Researcher: The target is a DUF1918 domain-containing protein: MEAVELKQTIQLAVGDTLVSATGSVYEITKLARVGRGIRVHYVTEAGHAGRFTAAPDAVTRVRRSGSLQAA

The starting antibody Fv, with heavy (HC) and light (LC) chains each numbered sequentially, is: VH: EVTLKESGPALVKPTQTLTLTCTFSGFSLSTSGIGMGWIRQPPGKALEWLANIWGGGSKNYNPSLKNRLTISKDTSKNQVVLTMTNMDPVDTATYYCARKRITNFRVWGQGTMVTVSS VL: DIQMTQSPSSLSASVGDRVTITCLASEDIYDILAWYQQKPGKAPKLLIYAASYLQSGVPSRFSGSGSGTDYTLTISSLQPEDFATYYCQQSGSLPYTFGGGTKVEIK

The two are predicted to dock like this:
Amino acid sequence: MEAVELKQTIQLAVGDTLVSATGSVYEITKLARVGRGIRVHYVTEAGHAGRFTAAPDAVTRVRRSGSLQAA
Amino acid sequence: EVTLKESGPALVKPTQTLTLTCTFSGFSLSTSGIGMGWIRQPPGKALEWLANIWGGGSKNYNPSLKNRLTISKDTSKNQVVLTMTNMDPVDTATYYCARKRITNFRVWGQGTMVTVSS
Amino acid sequence: DIQMTQSPSSLSASVGDRVTITCLASEDIYDILAWYQQKPGKAPKLLIYAASYLQSGVPSRFSGSGSGTDYTLTISSLQPEDFATYYCQQSGSLPYTFGGGTKVEIK
């Protein structure tokens, strides 16, 4: 069972792993301020690079930092 | 601390199948987005990615070597196994296992030299 | 497949020099680029990930920059322990590919 924590978009960092409700994972590769939002860039296990923009206070599911798996 | 160690034969004859084992400690290979990869380096030459297996069980193979490579894991033994068929002298290299994040190979084993010769 | 072209293939430098190594990708890799250091007889060691982020424990004299297809590793003041071969590696697209390496030697 994978441990996740809820973080606001503004709290994300490059190298964090987002975890979807279905267990898909997205490693953050770049964060940029775009107007009032934050553009989050990511890459997947399949080598697909993507991005989305969200409000700074929007909640995301993030793999809990400090776990042995995150090391 | 995370540790990785490659083991397998130092000498393989042409056409034989190479089996390499990566034994690791300090983490469980059970989480998506965390994986183990294999990379080789011929003497004096650049690094070449071979394959990786993710904690969730998905796999990726270098298509230039597809059909020759099989990667698997045994989470109860903390091992990842790479099998490479039909070895040839050009496959002579140091073979590394490395703990994979999606964007990088974070921790590497010391490597094992495999010579393919009659 | 994305080819990674490193330049130069080798260079000679003195302790204290500023060293710049470049890596050109044949296609956009979206800043998903790592740099590794390898000393003779040793495994590679991760220095930089995501083009510009310094791995924990790596000295701050190492920095990475670039975007799109053009990336650079810089060593601001070369130290004796920095004489090694450096590789770039992209993870923006499968298959993962490495540059040909840059050997940094003492002058």
């Amino acid at each position: 069972m994978e441990a996740v924590e809820l973080k606001q978009t503004i709290q994300l960092a490059v190298g964090d792993t987002l975890v979807s409700a279905t267990g898909s994972v997205y490693e953050i590769t770049k964060l940029a301020r775009v107007g009032r939002g934050i553009r989050v860039h990511y890459v997947t296990e399949a080598g697909h690079a993507g991005r989305f923009t969200a409000a700074p206070d929007a909640v995301t599911r993030v793999r809990r930092s400090g776990s042995l798996q995150a090391a | 601390e995370v540790t990785l160690k490659e083991s397998g034969p130092a000498l393989v004859k042409p056409t034989q199948t190479l089996t390499l084992t990566c034994t690791f400690s300090g983490f469980s290979l059970s989480t998506s987005g965390i994986g183990m990869g294999w990379i080789r380096q011929p003497p004096g030459k650049a690094l070449e990615w071979l394959a990786n297996i993710w904690g969730g069980g998905s796999k990726n193979y270098n298509p230039s070597l597809k059909n020759r490579l099989t990667i698997s894991k045994d989470t109860s033994k903390n091992q990842v196994v790479l099998t490479m068929t039909n070895m040839d002298p050009v496959d002579t290299a140091t073979y590394y296992c490395a703990r994979k994040r999606i964007t990088n190979f974070r921790v590497w084993g010391q490597g094992t030299m495999v010579t393919v010769s009659s | 497949d994305i080819q990674m072209t490193q330049s130069p293939s080798s260079l000679s430098a003195s302790v204290g020099d500023r060293v710049t190594i470049t890596c050109l990708a044949s296609e956009d890799i979206y800043d998903i680029l790592a740099w590794y250091q390898q000393k003779p007889g040793k495994a590679p060691k991760l220095l930089i990930y995501a083009a510009s982020y310094l791995q924990s424990g790596v000295p701050s004299r190492f920095s990475g920059s670039g975007s799109g297809t053009d990336y650079t590793l810089t060593i601001s003041s070369l130290q004796p322990e920095d004489f090694a071969t450096y590789y770039c590696q992209q993870s923006g697209s499968l298959p993962y590919t490495f540059g040909g390496g840059t050997k940094v030697e003492i002058k």

Modeller: Every structure and binding outcome discussed here is computed rather than measured.

Researcher: What does Y to F at LC position 49, in the framework, do?

Modeller: It ranks about the same, so the start remains the working design. Tyrosine only grazes target V14, and phenylalanine grazes V14 and G15, suggesting that the hydroxyl contributes little.

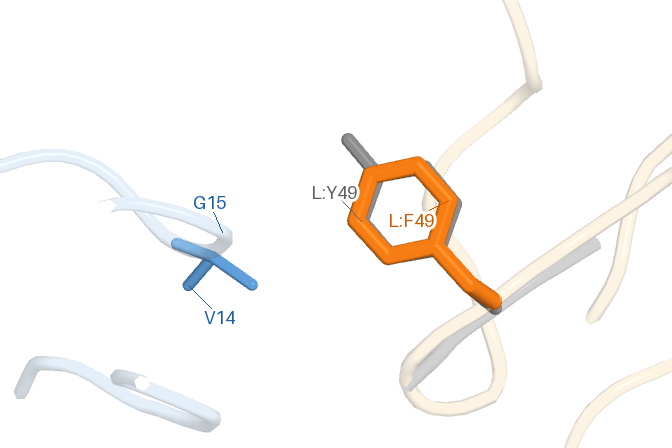
LC Y to F at position 49 near target V14 and G15, with the old side chain gray, the new one orange and target residues blue. Dashes in these pictures mark polar contacts in a single prediction; some don't hold up in repeat predictions, and the text doesn't count them.

Researcher: And Y to L at the same position?

Modeller: The predicted effect is neutral, and LC Y49 stays. Leucine also just brushes target V14, so this marginal contact apparently needs no aromatic ring.

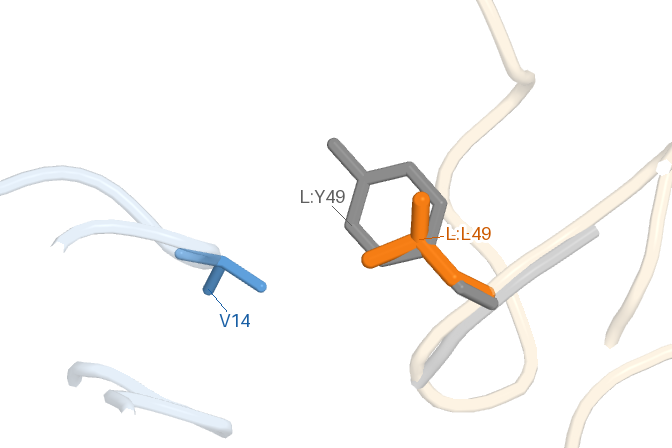
LC Y to L at position 49, beside target V14.

Researcher: What about R to W at HC position 106, in CDR-H3?

Modeller: This variant ranks better and becomes the working design. Arginine hardly reaches target A71, whereas tryptophan rests against it, plausibly because a broad ring suits a small nonpolar residue. Elsewhere, HC I34 gains contact with target L68, while hydrogen bonds from HC R99 to the target's A71 backbone and from HC R101 to target T17 disappear.

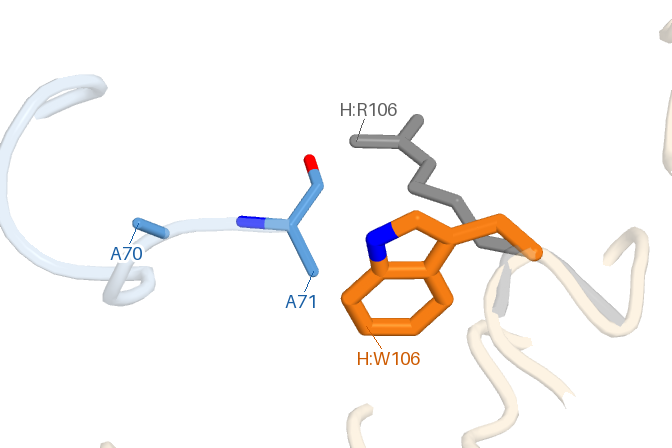
HC R to W at position 106, beside target A70 and A71.

Researcher: In that loop, how do I to D at HC position 102 and V to T at HC position 107 fare together?

Modeller: They rank far worse and are dropped. HC I102 lies against target E27, V43, T44 and E45, with its backbone hydrogen-bonded to E27, while HC V107 meets target A71. The variant cannot be placed reliably. Aspartate might be repelled by the glutamates, but neither swap is isolated.

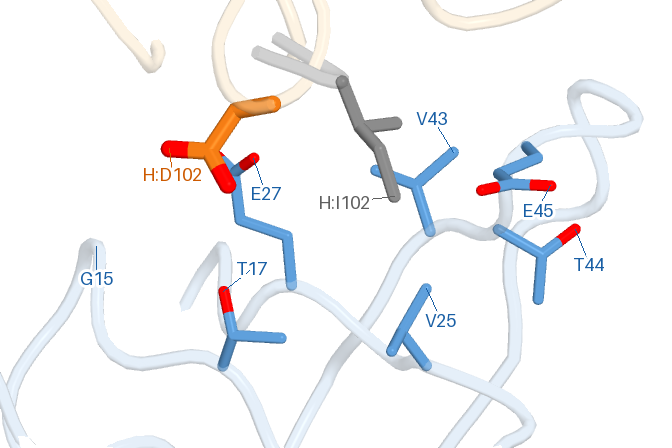
HC I to D at position 102, overlaid on the earlier design's pose near target E27, V43 and E45.

Researcher: What about I to H at HC position 102 with Y to W at LC position 30, in CDR-L1?

Modeller: The predicted effect is strongly negative, so neither is kept. The pair replaces the nonpolar isoleucine and the tyrosine lying against target A49. Histidine's polar ring may fit poorly, but the pose is too uncertain to assign new contacts, and either swap could be responsible.

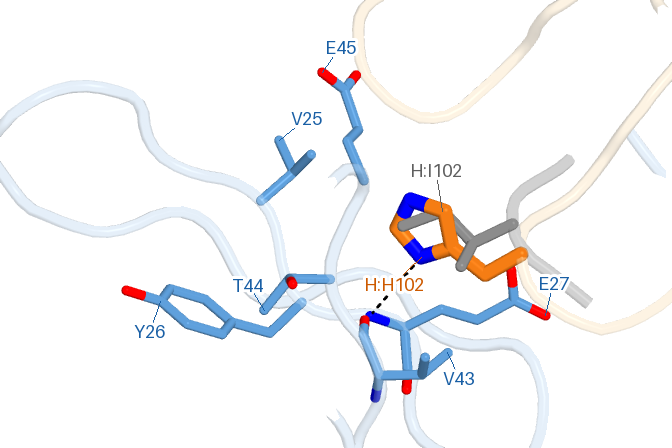
HC I to H at position 102, near target E27, V43, T44 and E45.

Researcher: And I to R at HC position 102 alone?

Modeller: It underperforms severely in silico and is discarded. No dependable pose emerges. Although arginine could in principle pair with target E27 or E45, opposite charge seems no substitute for isoleucine's compact, nonpolar fit.

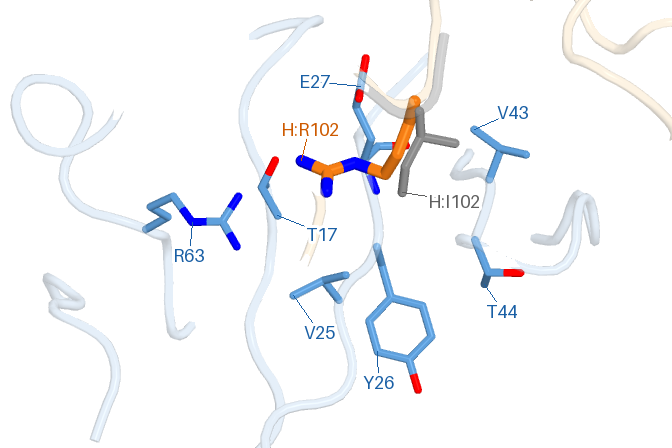
HC I to R at position 102, overlaid on the earlier design's pose near target V25, E27 and V43.

Researcher: What comes of S to T at HC position 32, in CDR-H1, with T to N at HC position 103, in CDR-H3?

Modeller: The pair is computed to be highly unfavorable and is not adopted. HC T32 keeps serine's contact with target V25 and its backbone bond to R63, adding another hydrogen bond to R63. HC N103 still hydrogen-bonds to target E27, trading threonine's packing there for a backbone bond. HC T31 loses contact with target R63. These modest changes do not readily explain so large a drop.

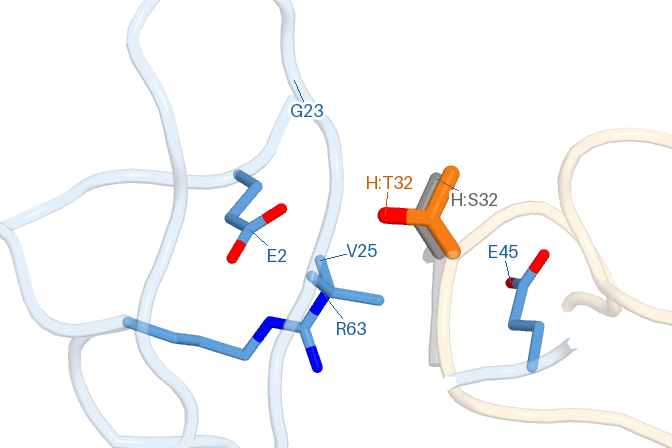
HC S to T at position 32, near target V25 and R63.

Researcher: How about T to S at HC position 103 with S to T at LC position 93, in CDR-L3?

Modeller: This variant outperforms the working design in silico, and both swaps carry forward. HC S103 keeps the hydrogen bond to target E27 and exchanges packing for a backbone bond. LC position 93 only skims target G47 with either residue. Asparagine makes the same kinds of bond as HC S103, so serine's smaller size may matter, but the credit cannot be divided.

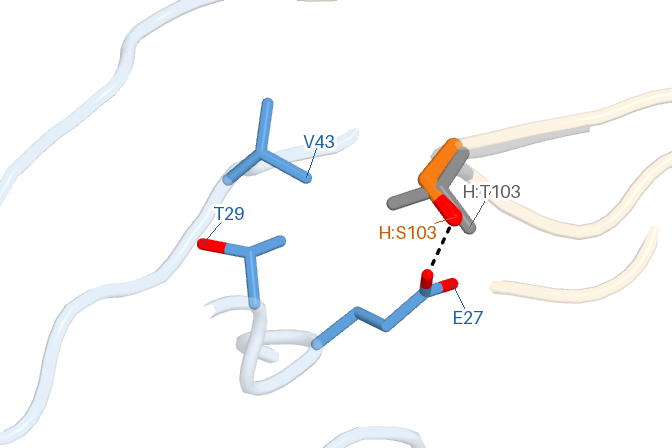
HC T to S at position 103, near target E27, T29 and V43.

Researcher: What happens with Y to D at LC position 30 and G to R at LC position 92, in CDR-L3?

Modeller: The predicted effect is positive, making this the working design. LC D30 gives up tyrosine's contact with target A49 for a salt bridge to K30 and a hydrogen bond to H41. LC R92 now covers target A49, which glycine scarcely reached, though LC L94 loses contact with target A46. The swaps may be complementary, one matching a positive charge while the other takes over the packing.

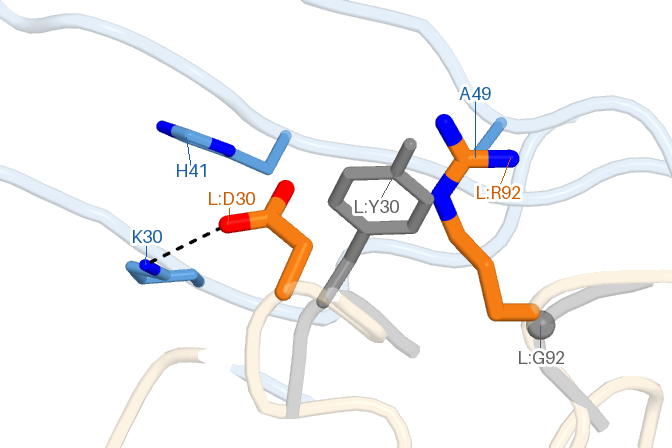
LC Y to D at position 30 and G to R at position 92, with target K30, H41 and A49.

Researcher: And T to H at HC position 31, in CDR-H1, with L to R at LC position 94, in CDR-L3?

Modeller: The ranking is essentially unchanged, and neither is kept. Histidine retains threonine's contacts with target R63 and L68 and adds E2. Arginine trades leucine's packing against target G47 for hydrogen bonds to the E45 and A46 backbone. HC R99 gains a bond to the target's L68 backbone, while HC N60 loses one to that of E45. Gains and losses may cancel.

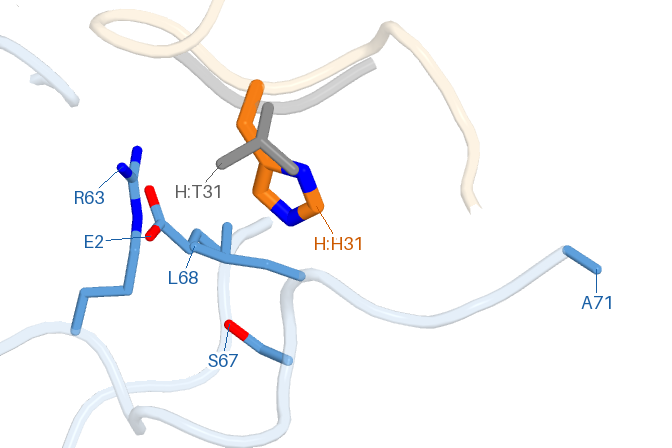
HC T to H at position 31, near target E2, R63 and L68.

Researcher: What about L to K at HC position 29, in CDR-H1, with L to S at LC position 94?

Modeller: That is computed to be unfavorable, so both leucines stay. LC S94 replaces packing against target G47 with a hydrogen bond between backbones. LC Y96 also meets G47, and HC W54 bonds to the target's E45 backbone. HC position 29 has no stable target contact either way. The contacts leave the decline unexplained, though lysine might unsettle its own loop.

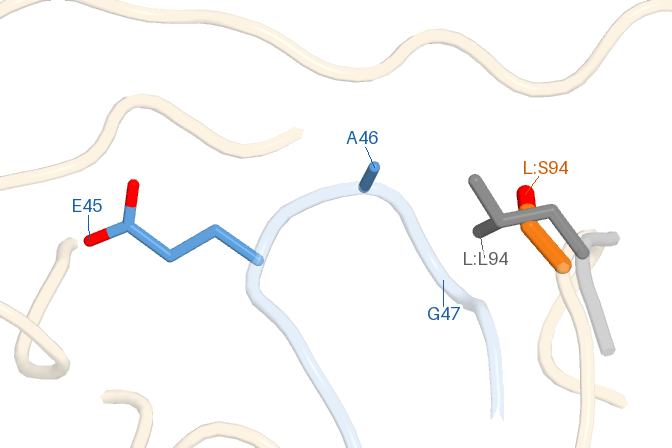
LC L to S at position 94, beside target E45, A46 and G47.

Researcher: How does R to K at HC position 101, in CDR-H3, fare with D to Y at LC position 30?

Modeller: The variant ranks worse and is set aside. HC R101 only grazes target E27, and lysine grazes E27 and G15. The restored LC Y30 finds no lasting contact, forfeiting aspartate's bonds to target K30 and H41, and LC D31 stops packing against K30. Those losses are the likelier cause.

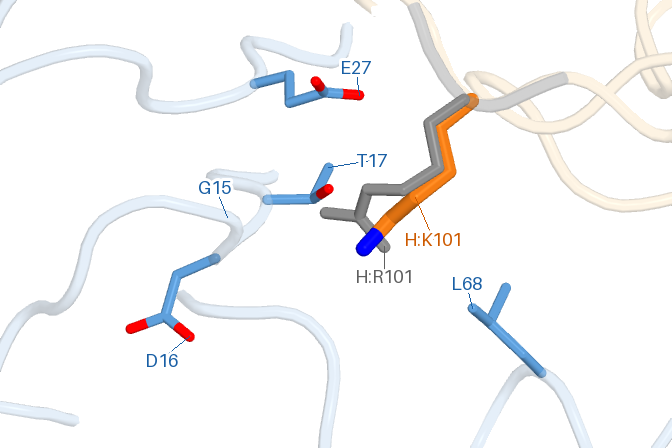
HC R to K at position 101, near target G15, T17 and E27.

Researcher: What of G to R at HC position 33, in CDR-H1, with I to N at LC position 32, in CDR-L1?

Modeller: Together they underperform by a wide margin in silico and are dropped. Glycine's backbone bond to target E45 goes, as arginine lies against E2 and V25 and hydrogen-bonds with E2 and G23. HC T31 and S32 lose their hold on target R63, and S32 also leaves target V25. LC N32 keeps contact with target T29 and adds a hydrogen bond, but lacks isoleucine's contact with V43. A displaced loop, lost nonpolar packing or both could explain this.

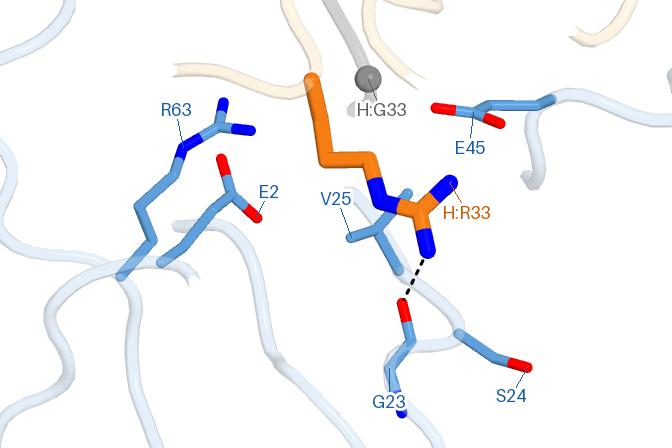
HC G to R at position 33, near target E2, G23, V25 and E45.

Researcher: And R to K at HC position 101 by itself?

Modeller: It is computed to be neutral, so arginine stays. Lysine sits more closely against target E27, to no evident benefit. This points to the loss of LC D30 as the problem in the earlier pair.

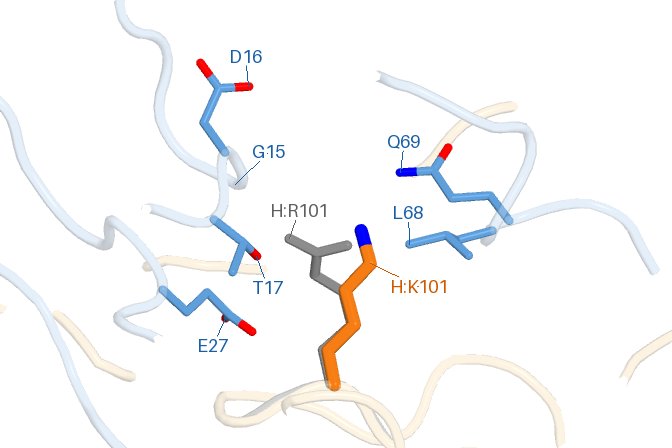
HC R to K at position 101, near target T17, E27 and Q69.

Researcher: What does I to N at HC position 102 do?

Modeller: The predicted effect is large and negative, and isoleucine remains. Asparagine keeps the backbone bond to target E27 and the contacts with E27, V43 and T44. It adds a hydrogen bond to the V43 backbone but loses contact with E45. Burying a polar amide here probably costs more than that bond repays.

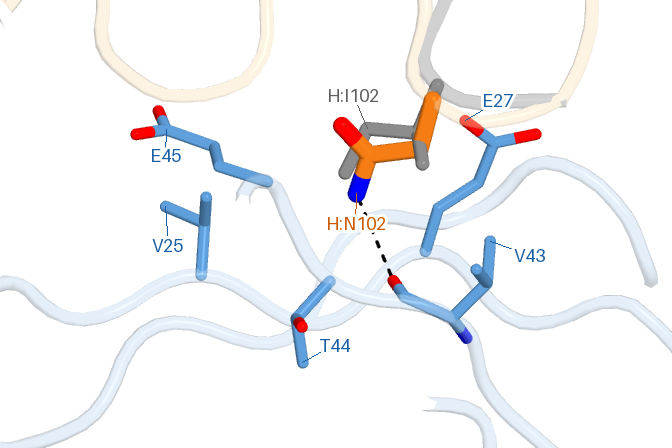
HC I to N at position 102, near target E27, V43, T44 and E45.

Researcher: And S to Y at HC position 32?

Modeller: It ranks about level with the working design and is not adopted. Tyrosine preserves the contact with target V25 and the backbone bond to R63, while HC S58 loses its hydrogen bond to target E45. There seems to be room for a ring, but no net reward.

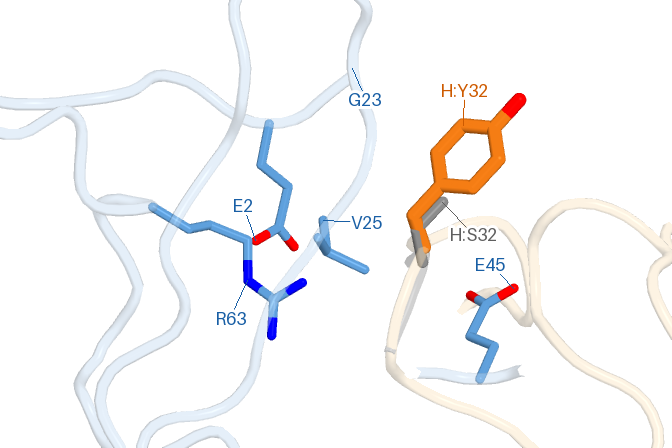
HC S to Y at position 32, near target V25, E45 and R63.

Researcher: Which design is best overall?

Modeller: The one carrying HC S103 and W106 with LC D30, R92 and T93. It ranks far better than the start, and its interface is confidently predicted: VH: EVTLKESGPALVKPTQTLTLTCTFSGFSLSTSGIGMGWIRQPPGKALEWLANIWGGGSKNYNPSLKNRLTISKDTSKNQVVLTMTNMDPVDTATYYCARKRISNFWVWGQGTMVTVSS VL: DIQMTQSPSSLSASVGDRVTITCLASEDIDDILAWYQQKPGKAPKLLIYAASYLQSGVPSRFSGSGSGTDYTLTISSLQPEDFATYYCQQSRTLPYTFGGGTKVEIK

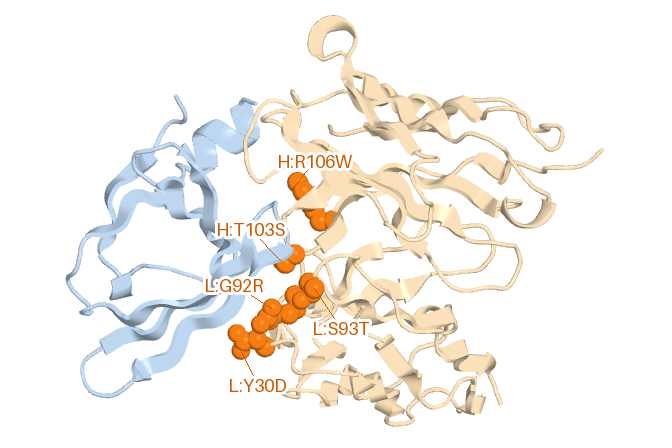
The final complex, with the target pale blue, the binder pale orange and side chains that differ from the start as orange spheres.

Researcher: What does this target want from a binder?

Modeller: The predictions favor nonpolar isoleucine at HC position 102, against target E27, V43, T44 and E45, beside a small hydroxyl at HC position 103 that bonds to E27. They favor an acid at LC position 30 for target K30 and H41, with LC R92 covering target A49. Tryptophan is preferred to arginine at HC position 106, although its packing against target A71 is not evident in the final interface.

LC position 49 and HC position 101 tolerate the alternatives tried. The predictions argue against charged or polar residues at HC position 102. Less certainly, because the swaps are paired, they support keeping HC L29 and G33 and LC I32, and avoiding HC T32 with N103. Extra hydrogen bonds alone are a poor guide to predicted binding, especially when they displace existing packing.